The target is an mRNA interferase from Microbacteriaceae; the sequence shown may be one domain of it.

Target sequence, numbered from its first residue: MISRGDICWADLGPVIDHAPAKRRPVVVVQSDIFTHTSIGTIVVVAMSSKLGRARLRGTVFVPKSISGLERDSMVVPTEIITVDRSRMGQPVGRLPRPLLDELDAGLRLVLNL

Starting Fv, with VH and VL each numbered sequentially from its own first residue: VH: EVKLVESEGGLVQPGSSMKFSCTASGFTMDYYQMAWVRQVPGKGLEWVANIFPPGAEVDYLDSLKSRFIISRDNAKNILYLQMSSLKSEDTATYYCARATNNLDFNYWGQGTTLTVSS VL: DIVMTQSQKFMSTSVGDRVSVTCKASQNIDGFLAWYQQKPGQSPKALIYSASNRYSGVPDRFTGSGSGTDFTLTINNVQSEDLAYFCQQSPSVVPTFGGGTKLEIK

Every structure and every binding effect described here comes from computation; none has been measured.

The first mutant carries the substitution VH Pro53 to Leu, in CDR-H2, and is predicted to destabilize the complex strongly, so the starting design remains the incumbent. Pro53 packs against the target's Phe61, a strand residue. With leucine in its place, the model no longer settles on a reliable position for the side chain, and the contact cannot be counted on. Leucine is larger and more flexible than proline, and it may fit poorly in the space beside Phe61.

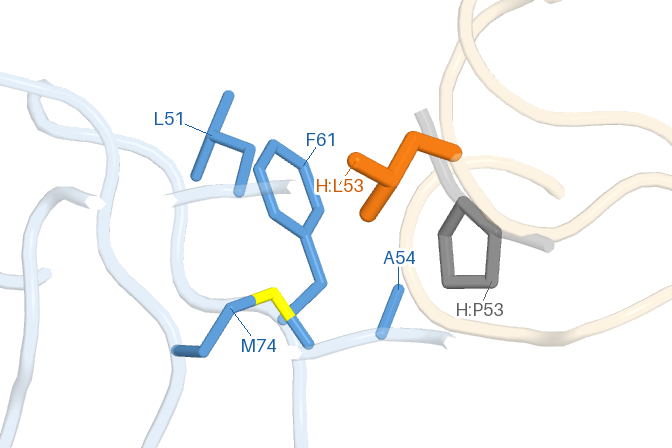
VH Pro53 to Leu, with the old side chain in gray, the new one in orange and target residues Leu51, Ala54, Phe61 and Met74 in blue. In every panel, a dashed line is a polar contact in that particular model; the discussion ignores those that don't recur across predictions.

The second mutant changes the same residue, VH Pro53 to Ala. Its predicted binding is essentially level with that of the incumbent, which is retained. Alanine still touches the target's Phe61, as proline does. The smaller side chain apparently gives up little here, which is consistent with a site that tolerates a reduction in size more readily than added, flexible bulk.

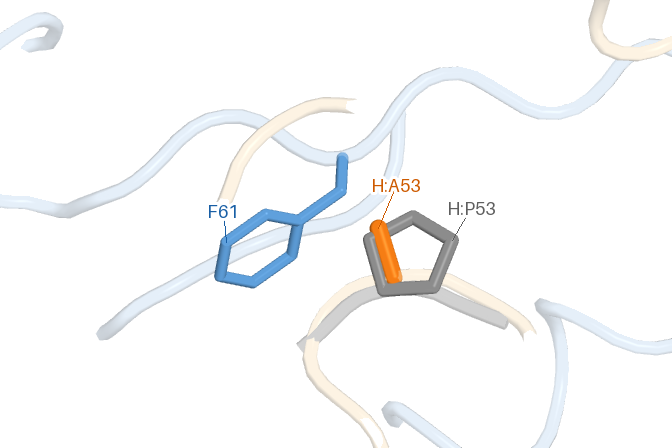
VH Pro53 to Ala beside target residue Phe61.

Three substitutions come together in the next mutant: VH Pro54 to Asp in CDR-H2, VH Asn102 to Gln in CDR-H3 and VL Ser92 to Arg in CDR-L3. Predicted binding is far weaker, and the incumbent stands. In the incumbent, Pro54 packs on the target's Leu51 and Phe61, Asn102 packs on its Leu109, and the backbone of Ser92 hydrogen-bonds to its Arg57. None of the three new side chains is placed reliably. Arginine at VL 92 would bring a second positive charge close to the target's Arg57, a plausible source of repulsion, but the three effects cannot be separated.

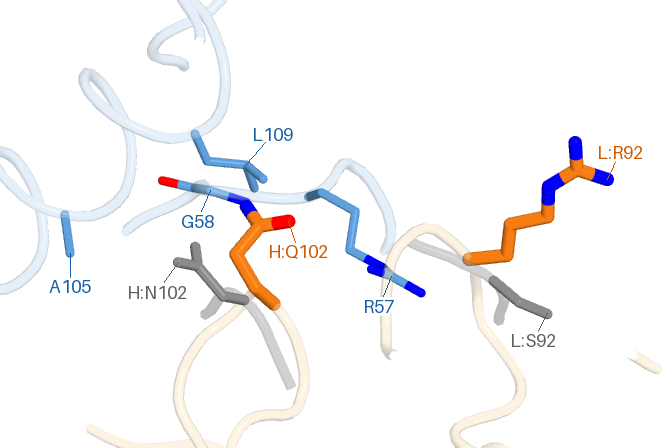
VH Asn102 to Gln and VL Ser92 to Arg, laid onto the pose of the earlier design, with target residues Arg57, Gly58, Ala105 and Leu109.

The mutant with VH Val58 to Ala, in CDR-H2, and VH Asn101 to Val, in CDR-H3, is predicted to stabilize the complex and becomes the incumbent. At position 58 the backbone hydrogen bond to the target's Arg55 is kept. Position 101 changes character. Asn101 packs on the target's Gly58 and hydrogen-bonds through its side chain to the backbone of Gly58 and Glu102, with a further backbone-to-backbone bond to Gly58. Val101 gives these bonds up, packs on Gly58, Glu102 and Ala105, and forms a backbone hydrogen bond to Glu102. A compact hydrophobic side chain probably suits the surface around Ala105 better than a polar amide, although the pair is not tested apart.

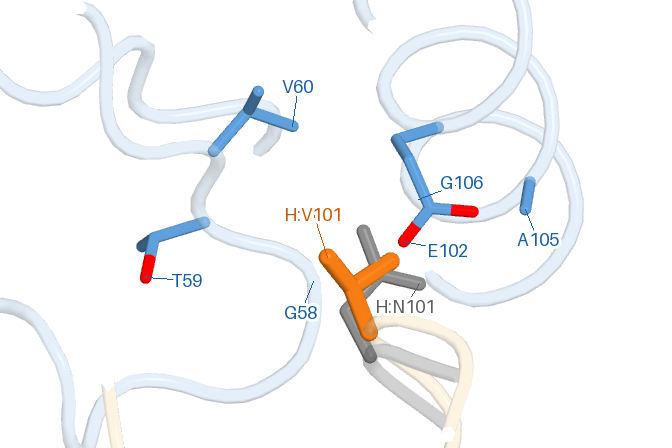
VH Asn101 to Val among target residues Gly58, Thr59, Val60, Glu102, Ala105 and Gly106.

VH Leu103 to Trp, also in CDR-H3, gives a mutant with stronger predicted binding than the incumbent, and it is carried forward. Leu103 has no lasting contact with the target in the incumbent, whereas Trp103 packs on the target's Arg55, Leu56 and Arg57. Nearby, Val101 exchanges its backbone bond to Glu102 for a backbone-to-backbone bond with Gly58, VL Phe32 comes to rest on Arg57, and VH Asn102 loses a side-chain bond to the backbone of Ala105. The likely benefit is the broad aromatic surface of tryptophan, which can lie favorably against arginine side chains.

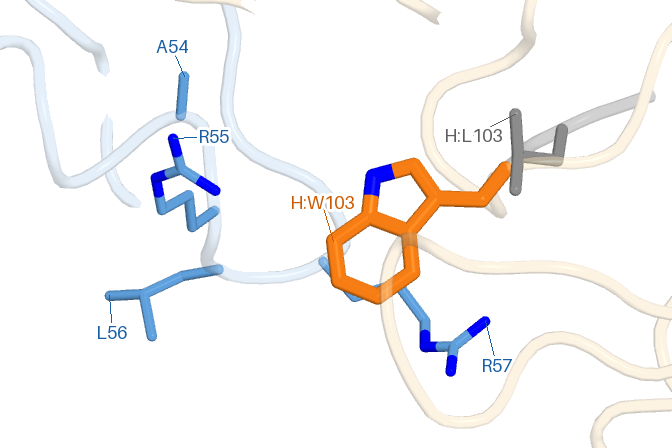
VH Leu103 to Trp with target residues Ala54, Arg55, Leu56 and Arg57.

The next mutant has VH Tyr31 to Asn, in CDR-H1. It is predicted to destabilize the complex strongly, and the incumbent is unchanged. Tyr31 spans three target residues, Pro63, Ile66 and Leu99; Asn31 reaches only Pro63. Trp103 also loses its contacts with the target's Arg55 and Leu56, and VL Phe32 its contact with Arg57, while Val101 gains a backbone hydrogen bond to Glu102. Asparagine is smaller and more polar than tyrosine, which probably makes it a poor cover for this hydrophobic patch.

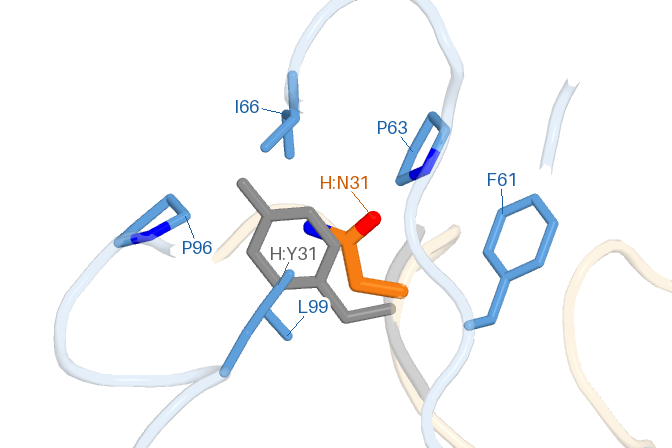
VH Tyr31 to Asn near target residues Phe61, Pro63, Ile66, Pro96 and Leu99.

Combining VH Val101 to Tyr with VL Phe32 to Trp, the latter in CDR-L1, yields a mutant whose predicted binding is far weaker than the incumbent's, which is kept. Tyr101 preserves the backbone-to-backbone bond with the target's Gly58 and spreads over Gly58, Thr59, Val60 and Glu102, but it no longer packs on Ala105. Trp32 leaves the target's Arg57 for Leu109, and VH Trp103 loses Arg55 and Leu56. Tyrosine is much bulkier than valine and may crowd the neighboring loops, though either substitution could be responsible.

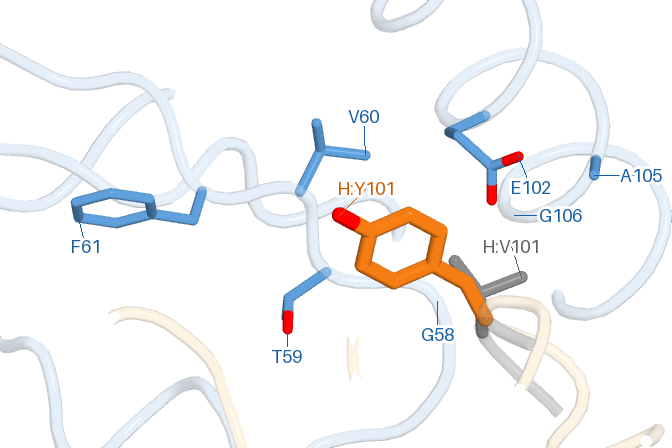
VH Val101 to Tyr with target residues Gly58, Thr59, Val60, Phe61, Glu102, Ala105 and Gly106.

With VH Pro54 to Leu in CDR-H2, the mutant is predicted to bind far more weakly, so the incumbent holds. The direct contact looks much the same, since both proline and leucine pack on the target's Phe61. Elsewhere, Trp103 loses the target's Leu56 and Val101 gains a backbone bond to Glu102. These small changes do not account for so large a predicted loss.

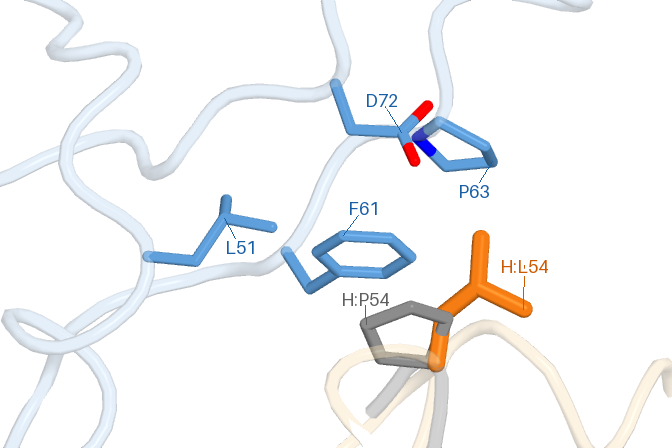
VH Pro54 to Leu with target residues Leu51, Phe61, Pro63 and Asp72.

VH Tyr32 to Ser, in CDR-H1, produces a mutant predicted to destabilize the complex strongly; the incumbent stays in place. Tyr32 packs on the target's Glu102, a helix residue, and Ser32 makes no lasting contact at all. Two other contacts with the target disappear as well, that of Trp103 with Leu56 and that of VL Phe32 with Arg57. Serine is probably just too small to fill the place of the tyrosine ring.

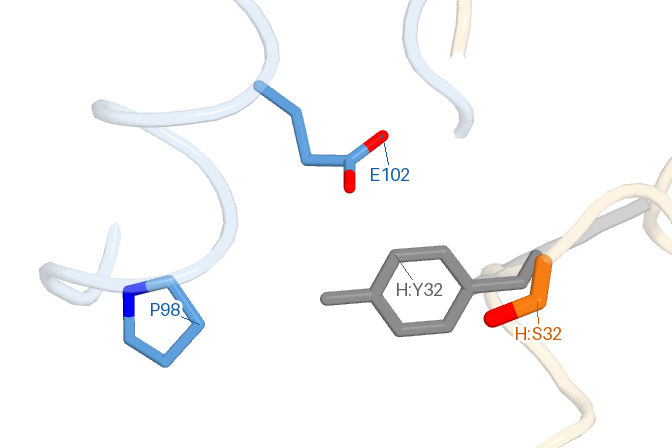
VH Tyr32 to Ser near target residues Pro98 and Glu102.

In the next mutant, VH Pro54 to Asn is paired with VL Pro91 to Ile, in CDR-L3. Predicted binding is practically unaltered, and the incumbent is not replaced. Asn54 still packs on the target's Phe61, and residue 91 still gives its backbone hydrogen bond to Arg57. Around them, VH Phe52 trades the target's Arg55 for Leu51 and Phe61, and VH Tyr31 adds a contact with Pro96. Gains and losses may roughly cancel, and any opposing effects of the two substitutions would be hidden.

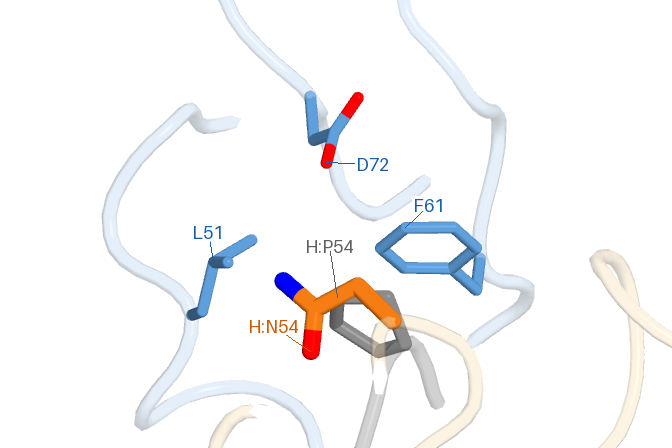
VH Pro54 to Asn with target residues Leu51, Phe61 and Asp72.

VL Pro91 to Tyr is the only substitution in the following mutant. The complex is predicted to be stabilized, and this design becomes the incumbent. Yet the listed contact is identical before and after: the backbone of residue 91 hydrogen-bonds to the target's Arg57. No new side-chain contact is recorded for Tyr91, so the contacts leave the predicted gain unexplained.

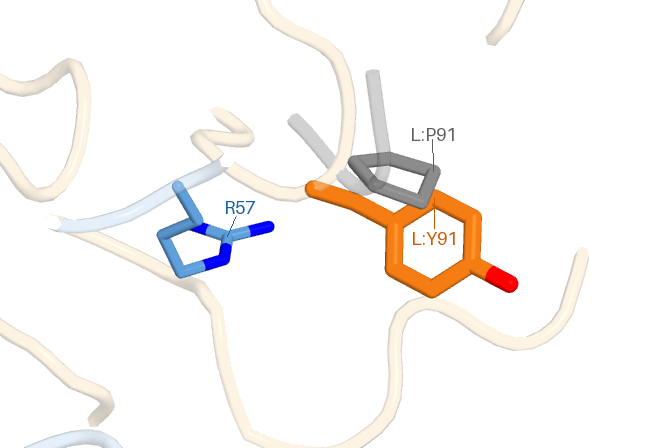
VL Pro91 to Tyr near target residue Arg57.

VH Phe52 to Asn and VH Ala56 to Asp, both in CDR-H2, together give a mutant with weaker predicted binding, and the incumbent remains. Phe52 packs on the target's Ala54 and Arg55, while Asn52 keeps no steady contact. Position 56 has none with either residue. The neighboring Glu57 also loses its salt bridge with the target's Arg55. Asparagine lacks the large aromatic surface of phenylalanine, which probably contributes to the loss, but the share of each substitution is unknown.

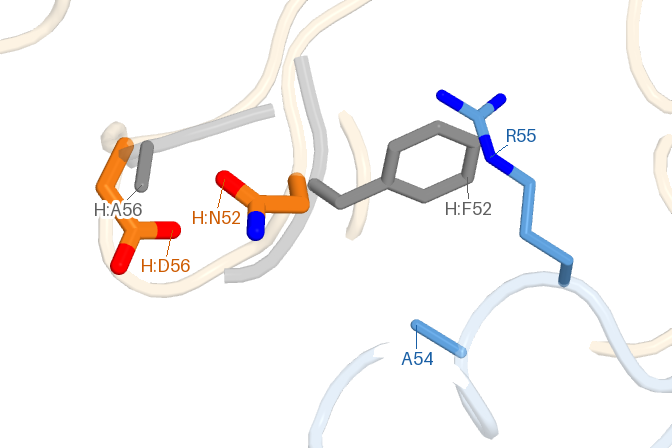
VH Phe52 to Asn and VH Ala56 to Asp with target residues Ala54 and Arg55.

For VH Asn102 to Arg, in CDR-H3, the mutant is predicted to bind about as well as the incumbent, which is retained. In this incumbent, Asn102 packs on the target's Leu109 and hydrogen-bonds to Arg57 through both its backbone and its side chain. Arg102 keeps only the packing on Leu109. The lost bonds would suggest a cost, and the remaining contact does not show why none is predicted.

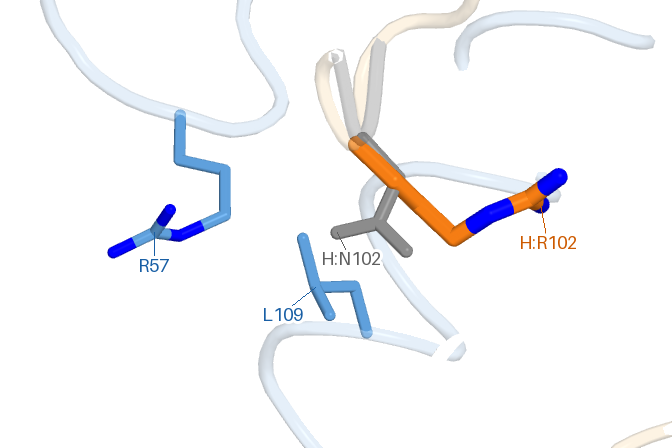
VH Asn102 to Arg with target residues Arg57 and Leu109.

The mutant joining VH Asn102 to Thr with VL Phe32 to Tyr is predicted to destabilize the complex strongly, and the incumbent is kept. Thr102 retains the packing on the target's Leu109 but neither hydrogen bond to Arg57. Tyr32, by contrast, gains a hydrogen bond to Arg57 and packs on both Arg57 and Leu109. Val101 adds a backbone bond to the target's Glu102, and Trp103 loses Leu56. Since Arg102 gives up the same bonds without a predicted penalty, their loss alone is a doubtful explanation, and the contacts do not settle the matter.

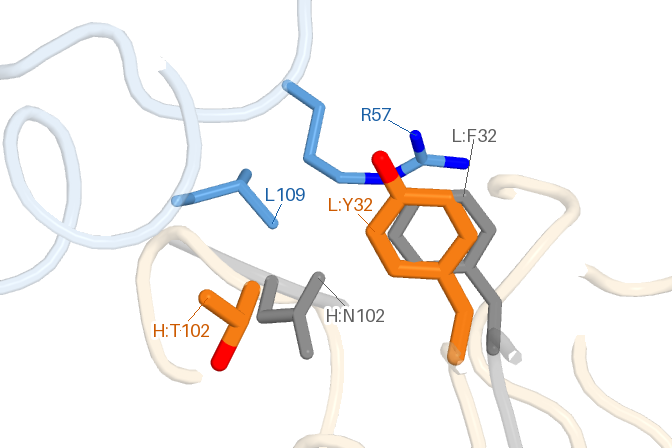
VH Asn102 to Thr and VL Phe32 to Tyr with target residues Arg57 and Leu109.

VL Phe32 to Gln, tested alone, leaves predicted binding nearly the same, and the incumbent does not change. Phe32 packs on the target's Arg57; Gln32 does so too, and adds a side-chain hydrogen bond to it. That polar interaction may make up for the aromatic surface that is lost.

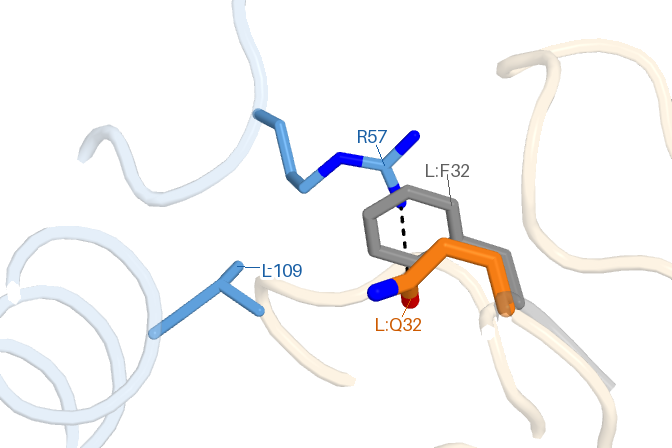
VL Phe32 to Gln with target residues Arg57 and Leu109.

Another mutant combines VH Asp30 to Glu in CDR-H1, VH Glu57 to Asp in CDR-H2 and VL Asn53 to Arg in CDR-L2. Predicted binding is stronger, and the mutant becomes the incumbent. Asp30 makes only marginal contact with the target's Phe61, whereas Glu30 packs on Phe61 and Pro63. Asp57 maintains the salt bridge with Arg55. Asn53 has no steady contact, but Arg53 hydrogen-bonds through its side chain to Asn112 and to the backbone of Leu113, near the target's C-terminus. The greater length of Glu30 and Arg53 probably lets them reach these residues, though the gain belongs to the three substitutions jointly.

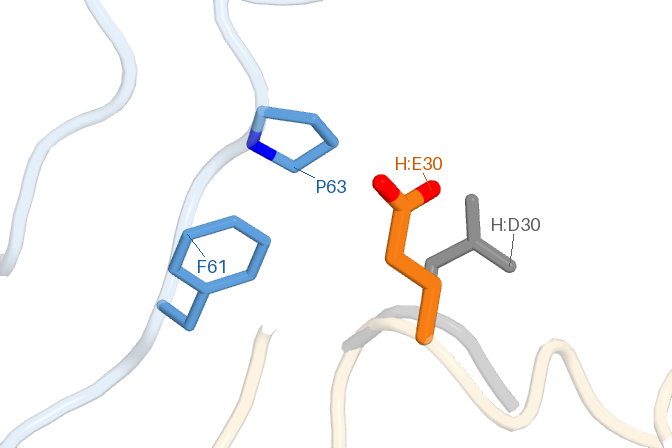
VH Asp30 to Glu with target residues Phe61 and Pro63.

VH Glu30 to Ile and VH Asp59 to Ser make up the next mutant, whose predicted binding is about equal to the incumbent's, so the incumbent stays. Ile30 packs on the same target residues as Glu30, Phe61 and Pro63. Ser59 replaces the salt bridge of Asp59 to the target's Arg55 with a hydrogen bond. The salt bridge from Asp57 to the same arginine may soften that exchange.

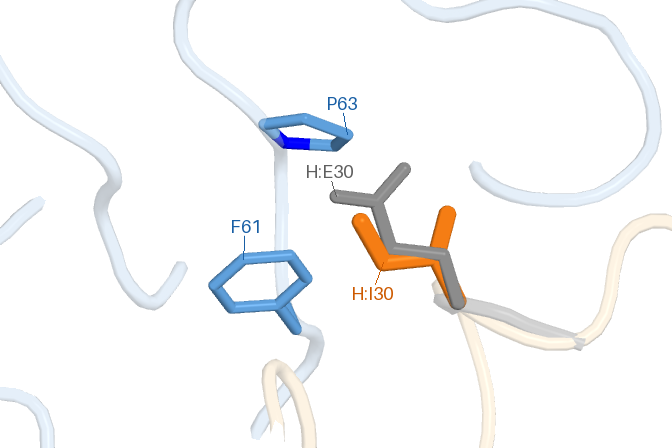
VH Glu30 to Ile with target residues Phe61 and Pro63.

The overall best design is therefore the mutant with VH Glu30, VH Asp57 and VL Arg53, which also carries VH Ala58, Val101 and Trp103 and VL Tyr91. Its predicted binding is far stronger than that of the starting Fv.

Sequence of the best design, VH and VL: VH: EVKLVESEGGLVQPGSSMKFSCTASGFTMEYYQMAWVRQVPGKGLEWVANIFPPGADADYLDSLKSRFIISRDNAKNILYLQMSSLKSEDTATYYCARATVNWDFNYWGQGTTLTVSS VL: DIVMTQSQKFMSTSVGDRVSVTCKASQNIDGFLAWYQQKPGQSPKALIYSASRRYSGVPDRFTGSGSGTDFTLTINNVQSEDLAYFCQQSYSVVPTFGGGTKLEIK

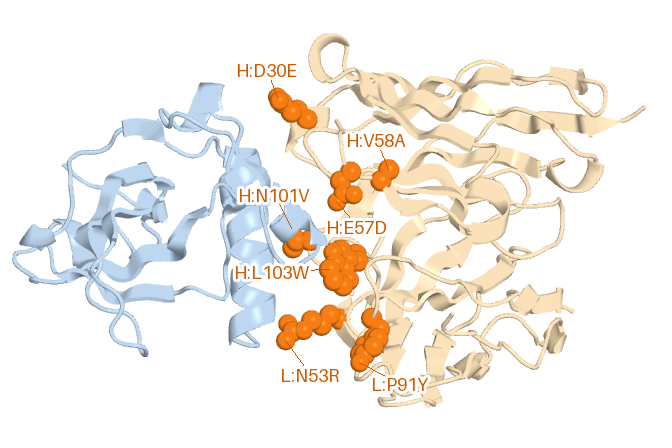
The whole complex of the best design, with the target in pale blue, the binder in pale orange and the side chains that differ from the start as orange spheres.

Taken together, the predictions favor a binder that matches three parts of this target. The first is the hydrophobic patch of Phe61, Pro63, Ile66 and Leu99. It calls for an aromatic residue at VH 31, where Asn is costly, and for compact residues at VH 53, where Pro and Ala serve equally and Leu does not. At VH 54, Pro is the safe choice: Leu is costly by itself, Asp appears only in a losing combination, and Asn is tolerated alongside another change. Glu and Ile both appear to serve at VH 30.

The second part is the stretch from Arg55 to Gly58. Here the predictions favor Trp at VH 103, an acidic residue at VH 57 and Tyr at VL 91, the last for reasons the contacts do not reveal. Phe at VH 52 looks worth keeping, although its replacement is tested only together with a change at position 56. VH 59 seems less demanding, since Ser is accepted there in a paired test. Phe and Gln both work at VL 32, and added positive charge at VL 92 is suspect but unproven.

The third part is the helix carrying Glu102, Ala105 and Leu109. It favors Tyr at VH 32, where Ser is costly, and probably a small hydrophobic residue such as Val at VH 101, where both Asn and the bulkier Tyr fare worse in paired comparisons. VH 102 accepts Asn or Arg, while Gln and Thr occur only in losing combinations. Beyond these three parts, Arg at VL 53 may add a useful hold on the target's C-terminal end. What to avoid, above all, is trimming the two CDR-H1 tyrosines or placing leucine at either CDR-H2 proline.